The target is an HTH psq-type domain-containing protein.

Target sequence: MNSAELGAIARRNAGLLEQIQKAQQEIEERQRLIRRLQAEMKESVKASGAKVTPGVCACVKDSVQRGNSYAEVGQAFGISKATVSLIVNNKYRTKSLLKGT

Starting minibinder: MSEEEMEKLLEKIKKKLKAIKKINEIKIDFLEAALKKGDASDTKDKLIKALKENNAKIDKALELLEELERESKS

A model of the two together, with the target as the first chain:
Amino acid sequence: MNSAELGAIARRNAGLLEQIQKAQQEIEERQRLIRRLQAEMKESVKASGAKVTPGVCACVKDSVQRGNSYAEVGQAFGISKATVSLIVNNKYRTKSLLKGT
Amino acid sequence: MSEEEMEKLLEKIKKKLKAIKKINEIKIDFLEAALKKGDASDTKDKLIKALKENNAKIDKALELLEELERESKS
């Protein structure tokens, strides 16, 4: 492989890395939007007085059953890994659930 | 940058992107289930759109990573 060919490969690799870094930047911008929308949704839920509903508990159990780790599920739902464990093991109590479950 | 350092950087980026994608998929599953039960809102619709769009960007970034890995090994 001659010097011109090595130079062309190096330029293409630098371009790919730049595109990857730009994509990471765009992904982070979208994560900030997602965090803002989640915060907006949590403010609406606070008005209703519930943070972890029976529906959330069912989804947490289902997600763990699909093979997602407690840490991943906790990160997705904005709750601690310990809370996920309590939910999965039927040890988590919600105020709305105390009446019938 | 050495070939070894490049490989470690690419693997670190790849692992992070895959983790973000998996978290986003869990969120999408939850939000779509809520919509099916009639617990809809404009914020939930916006979240689903944003999550899916971000996963599309992640998929493109993963494709670029794979292309760069192939090039560095050939």

Every structure and binding outcome here was computed, and none was measured.

## Candidate 1: position 67

The first change was glutamate 67 to tyrosine, in the binder's second helix, where the glutamate lay against the target's Leu16. It was predicted to be tolerated, with no advantage, and the starting design remained the running best. Tyrosine met the same leucine, so the ring apparently added little.

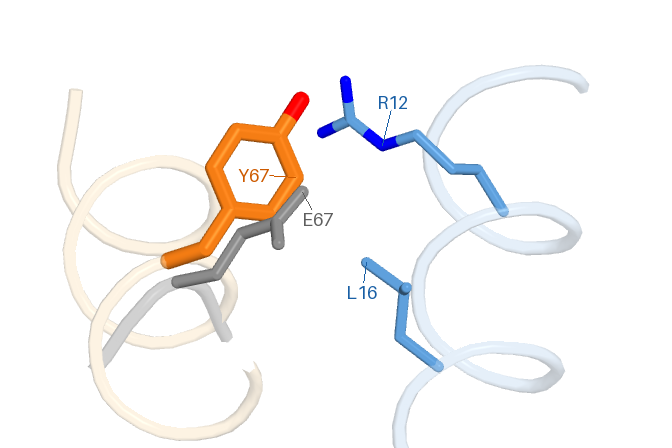
Glutamate 67 to tyrosine near Arg12 and Leu16, with the old side chain gray, the new one orange and target residues blue. In every panel, a dashed line is a polar contact in that particular model; only those that persist from model to model count as bonds in the text.

## Candidate 2: positions 50, 57 and 71

Three second-helix changes came together: alanine 50 to valine, lysine 57 to isoleucine and glutamate 71 to serine. Ala50 had grazed the target's Leu33, Ile34 and Leu37. Lys57 had paired with its Glu26 but sat near the like-charged Arg30, and Glu71 had formed a salt bridge with its Arg12.

This candidate came out ahead in the prediction and became the running best. Val50 settled against the target's Arg30, Leu33 and Ile34, Ile57 spanned Ala23, Glu26, Ile27 and Arg30, and Ser71 hydrogen-bonded to Asn13. Fuller hydrophobic packing and less repulsion may have outweighed the lost salt bridges, though no single change can take the credit.

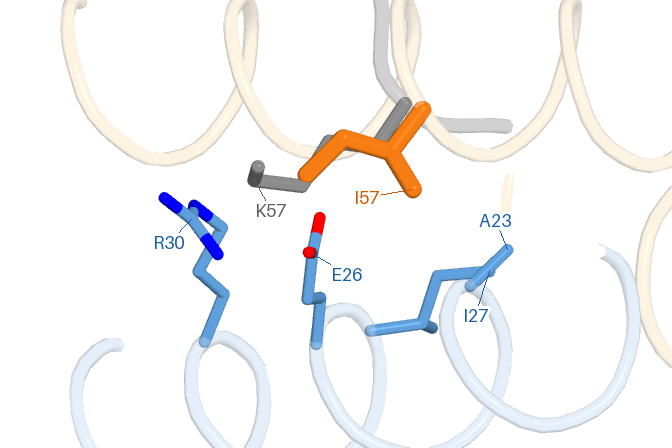
Lysine 57 to isoleucine, with the target's Ala23, Glu26, Ile27 and Arg30.

## Candidate 3: position 17

Leucine 17 to asparagine replaced a first-helix residue that only brushed the target's Ile27. Predicted binding held level. Asn17 made a hydrogen bond to the target's Gln24, perhaps worth little where water competes for both partners.

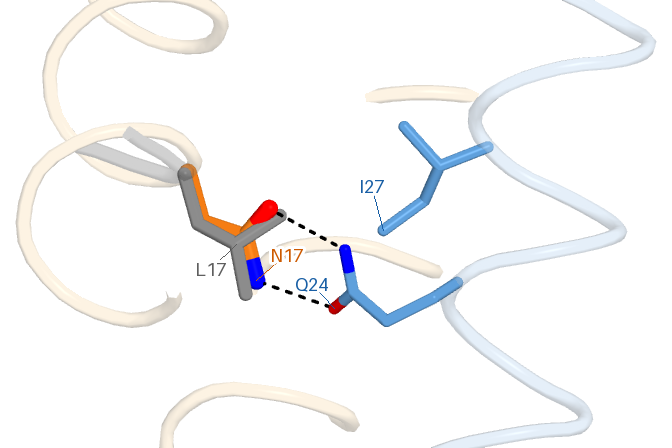
Leucine 17 to asparagine beside the target's Gln24 and Ile27.

## Candidate 4: position 39

Aspartate 39 to valine fell in the loop between the binder's helices, which had no lasting target contact at this position. The prediction showed neither gain nor loss. Valine also stayed clear of the target, which probably explains the indifference.

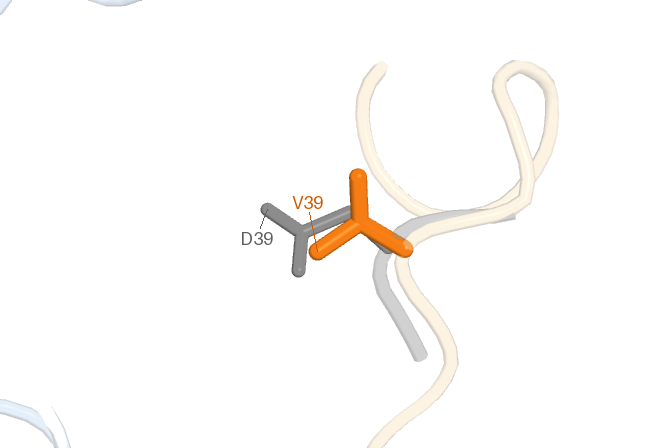
Aspartate 39 to valine, with no target residue near enough to draw.

## Candidate 5: position 65

In the second helix, leucine 65 to isoleucine altered a contact with the target's Ile20. The swap was predicted to be neutral. Isoleucine kept that contact, suggesting that either hydrophobic shape served.

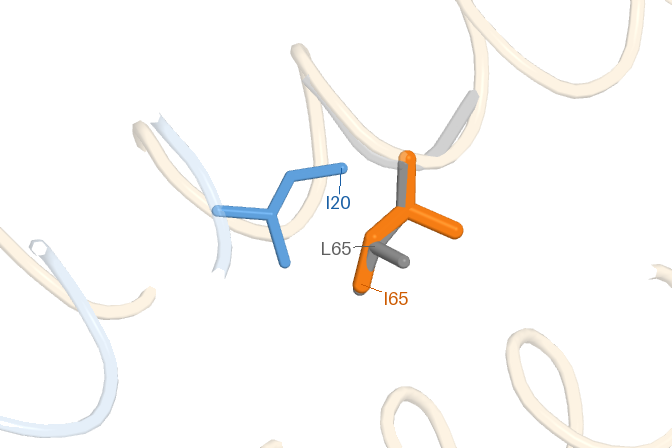
Leucine 65 to isoleucine next to the target's Ile20.

## Candidate 6: position 46

Lysine 46 to leucine removed a second-helix charge from beside the target's Leu37, which the lysine had touched. This came out even in the prediction. Leucine also rested on Leu37, presumably doing what the lysine's hydrocarbon stem had already done.

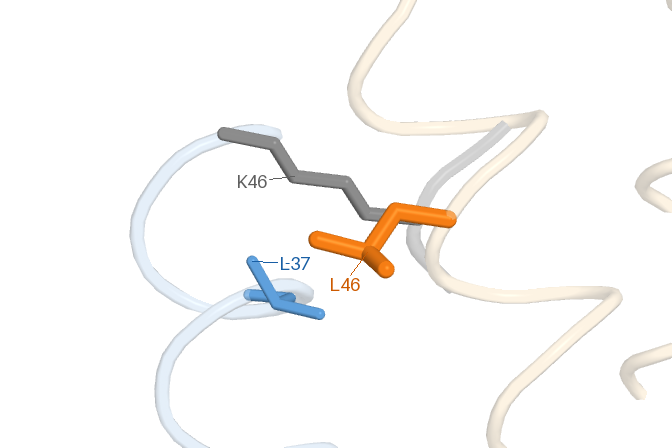
Lysine 46 to leucine alongside the target's Leu37.

## Candidate 7: position 58

Isoleucine 58 to tyrosine enlarged a second-helix residue that leaned on the target's Ile27. It was predicted to weaken binding. Tyrosine kept Ile27 and hydrogen-bonded to the target's Gln31, but the binder's Lys27 lost its hydrogen bond to Gln38, and its Leu47 left Met41. The bulky ring may have nudged the helices out of their fit.

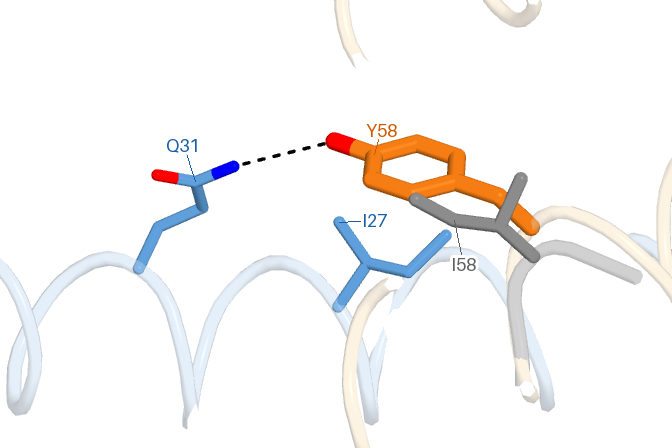
Isoleucine 58 to tyrosine, with the target's Ile27 and Gln31.

## Candidate 8: position 51

Leucine 51 to alanine trimmed a second-helix side chain that contacted the target's Ile34. The prediction was essentially unchanged. Alanine hardly reached Ile34, but the binder's Lys27 now touched it and its Asn24 hydrogen-bonded to Gln31, possibly compensating.

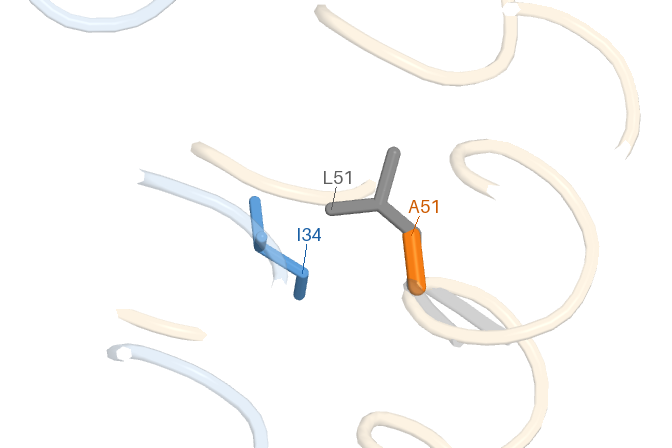
Leucine 51 to alanine opposite the target's Ile34.

## Candidate 9: position 24

Asparagine 24 to arginine lengthened a first-helix residue that had skimmed the target's Gln31 and Ile34. The result was a predicted loss. Arginine hydrogen-bonded to Gln31, but the binder's Lys27 again parted from Gln38 and its Asn54 rearranged. Accommodating the long side chain probably cost more than the new bond returned.

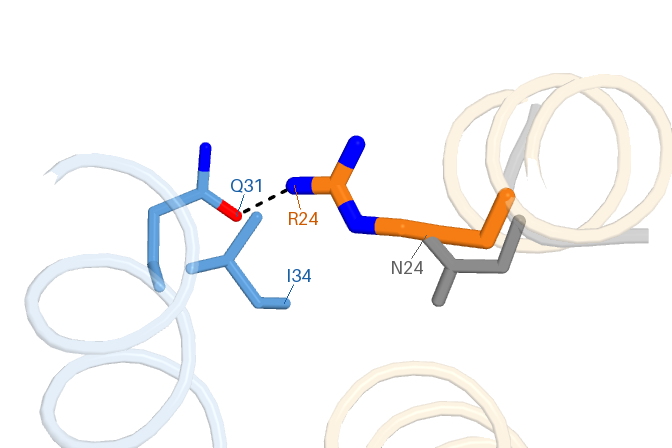
Asparagine 24 to arginine near the target's Gln31 and Ile34.

## Candidate 10: position 64

Leucine 64 to phenylalanine placed a ring where the second helix met the target's Gln19 and Ile20. It was predicted to be tolerated, without improvement. Phenylalanine kept both contacts and added Leu16, so there seemed to be room here but little reward for filling it.

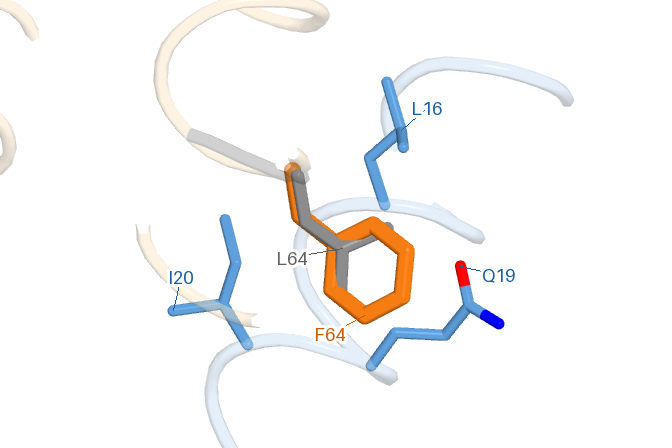
Leucine 64 to phenylalanine, with the target's Leu16, Gln19 and Ile20.

## Candidate 11: positions 51, 57 and 74

This candidate combined leucine 51 to isoleucine and isoleucine 57 to valine in the second helix with serine 74 to valine at the binder's tail. Leu51 had touched the target's Ile34, Ile57 the patch from Ala23 to Arg30, and Ser74, faintly, Met1 and Ile9.

Together they left predicted binding about where it was. Ile51 kept Ile34 and Val74 met Met1. Val57 no longer reached the target's Arg30, which also lost the binder's Val50 and Glu53. Gains elsewhere, including a salt bridge from the binder's Lys16 to Glu28, may have balanced this.

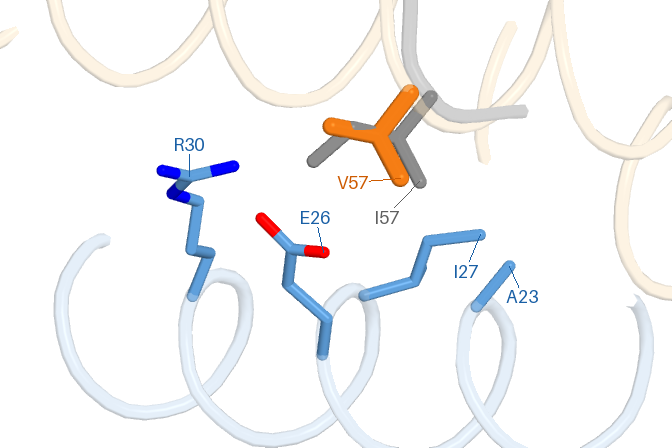
Isoleucine 57 to valine facing the target's Ala23, Glu26, Ile27 and Arg30.

## Candidate 12: position 54

Asparagine 54 to alanine removed a second-helix amide that touched the target's Ile27 and Arg30 and hydrogen-bonded to its Gln31. No appreciable difference was predicted. Alanine retained only Arg30, but the binder's Asn24 bonded to Gln31, perhaps standing in.

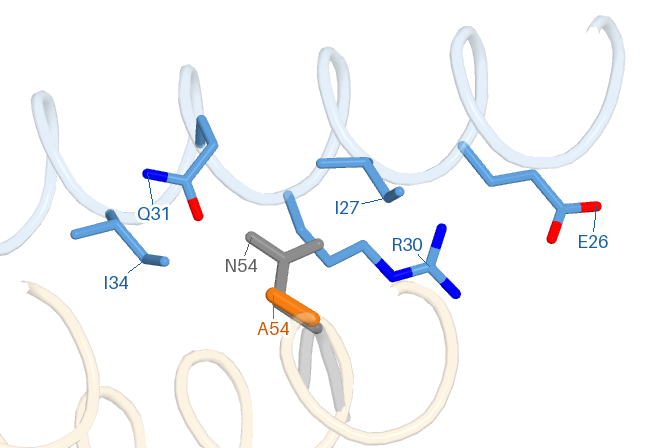
Asparagine 54 to alanine among the target's Glu26, Ile27, Arg30, Gln31 and Ile34.

## Candidate 13: position 30

Phenylalanine 30 to histidine changed a first-helix ring that sat against the target's Val56, Cys59 and Phe77. The candidate drew level in the prediction. Histidine gave up Val56 but kept the others, so a smaller, more polar ring apparently sufficed.

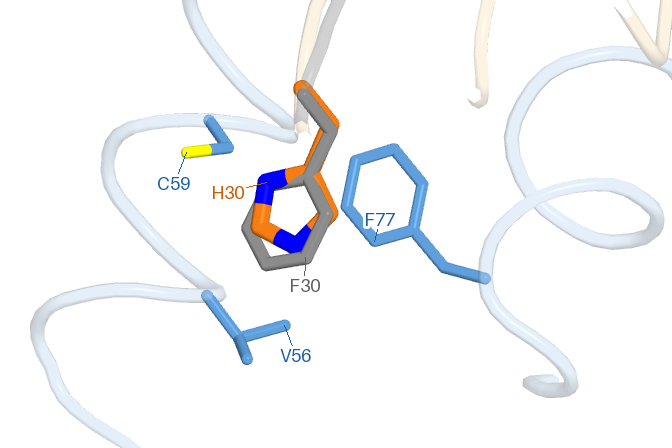
Phenylalanine 30 to histidine, with the target's Val56, Cys59 and Phe77.

## Candidate 14: positions 22, 51 and 57

Lysine 22 to leucine in the first helix accompanied leucine 51 to isoleucine and isoleucine 57 to proline in the second. Lys22 had touched the target's Asn68 and formed a salt bridge with its Glu72. Leu51 had contacted Ile34, and Ile57 had covered Ala23, Glu26, Ile27 and Arg30.

The combination was predicted to be damaging. Leu22 kept only Asn68, Ile51 still met Ile34, and Pro57 kept only Ile27. Proline, which cannot donate a helical backbone hydrogen bond, was the likeliest cause, although it was not tested alone.

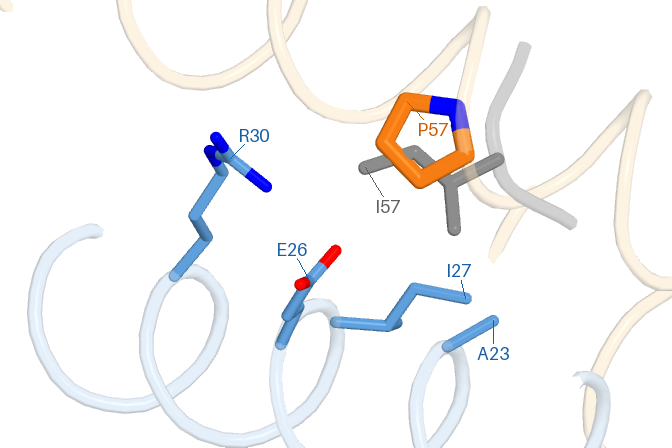
Isoleucine 57 to proline beside the target's Ala23, Glu26, Ile27 and Arg30.

## Candidate 15: position 30

Phenylalanine 30 to tyrosine added a hydroxyl to the first-helix ring contacting the target's Val56, Cys59 and Phe77. Predicted binding stayed much the same. Like histidine, tyrosine retained Cys59 and Phe77, suggesting that the site accepted various flat side chains.

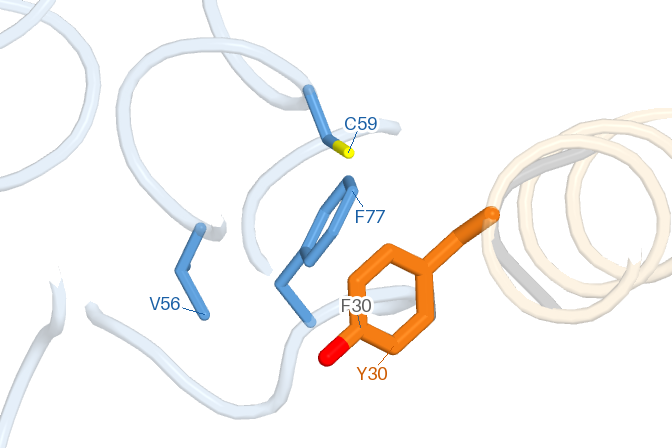
Phenylalanine 30 to tyrosine near the target's Val56, Cys59 and Phe77.

## Candidate 16: position 22

Lysine 22 to glutamate reversed the charge of the first-helix residue that touched the target's Asn68 and paired with its Glu72. It was predicted to strengthen binding, and this candidate became the running best.

Glu22 came only marginally into contact with the target's Arg66 and Asn68. The binder's Ile26, however, moved from Asn68 and Glu72 onto Cys59 and Ser63. Releasing the salt bridge, perhaps with repulsion from Glu72, may have let this region find a better seating.

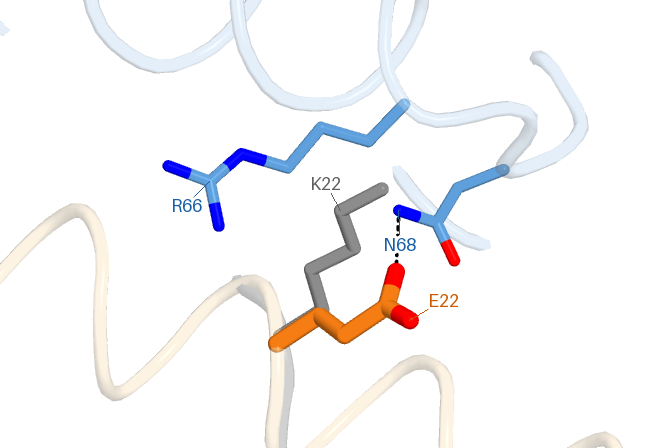
Lysine 22 to glutamate near the target's Arg66 and Asn68, with the old binder overlaid on the new pose.

## Candidate 17: positions 27, 67 and 68

Lysine 27 to methionine in the first helix joined glutamate 67 to phenylalanine and leucine 68 to glutamine in the second. Lys27 had hydrogen-bonded to the target's Gln38 and Ala76 backbone while touching Phe77. Glu67 had paired with Arg12 and touched Leu16, and Leu68 had nestled among Asn13, Leu16 and Ile20.

The candidate came out far behind in the prediction. Met27 kept only Phe77, Phe67 and Gln68 kept only Leu16, and the binder's Ser71 lost its bond to Asn13. Weakening both ends of the interface probably explains the size of the loss, though the blame cannot be apportioned.

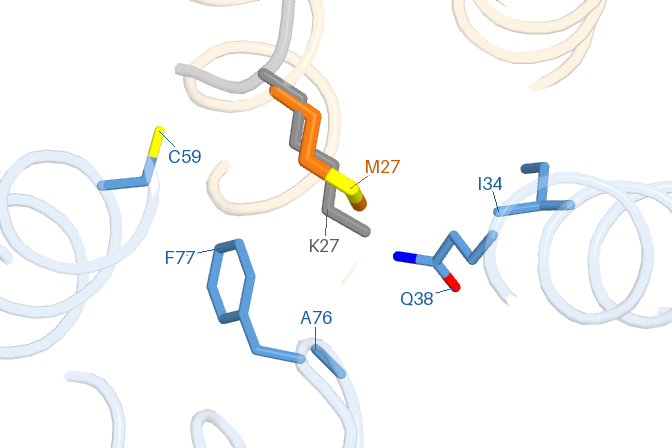
Lysine 27 to methionine, with the target's Ile34, Gln38, Cys59, Ala76 and Phe77.

## The final design

Candidate 16 was the overall best, with a confidently modelled interface and a predicted gain over the start. It carried Glu22, Val50, Ile57 and Ser71.

Final sequence: MSEEEMEKLLEKIKKKLKAIKEINEIKIDFLEAALKKGDASDTKDKLIKVLKENNAIIDKALELLEELERSSKS

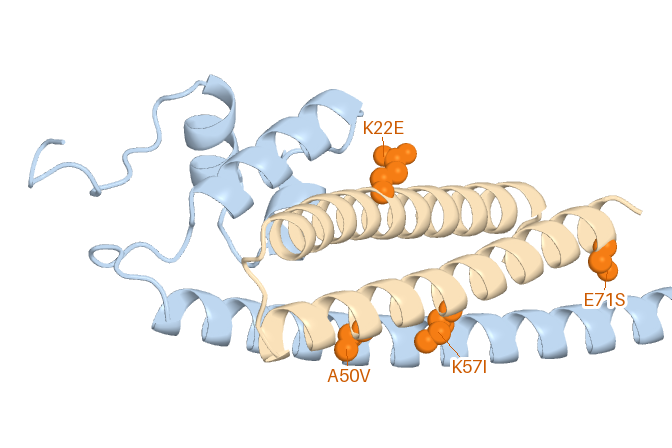
The final complex, with the target pale blue, the binder pale orange and side chains that differ from the start as orange spheres.

## What this target wants

The predictions favor a largely hydrophobic second helix along the target's long helix. Binder Leu47 and Val50 covered the region around the target's Ile34, Ile57 and Ile58 covered Ile27, and Leu64, Leu65 and Leu68 gathered around Ile20. Ser71 supplied a hydrogen bond at the far end, while positions 46, 51 and 54 were forgiving.

On the first helix, the predictions favor glutamate over lysine at 22, with Ile26 and a ring at 30 against the target's Cys59. Lys27 appears worth keeping as a hydrogen-bond donor, since every candidate that lost its bond to Gln38 fell behind.

They argue against arginine at 24, tyrosine at 58, probably proline at 57, and stripping the contacts of 27, 67 and 68 together. An extra hydrogen bond or a larger side chain did not by itself bring a predicted gain.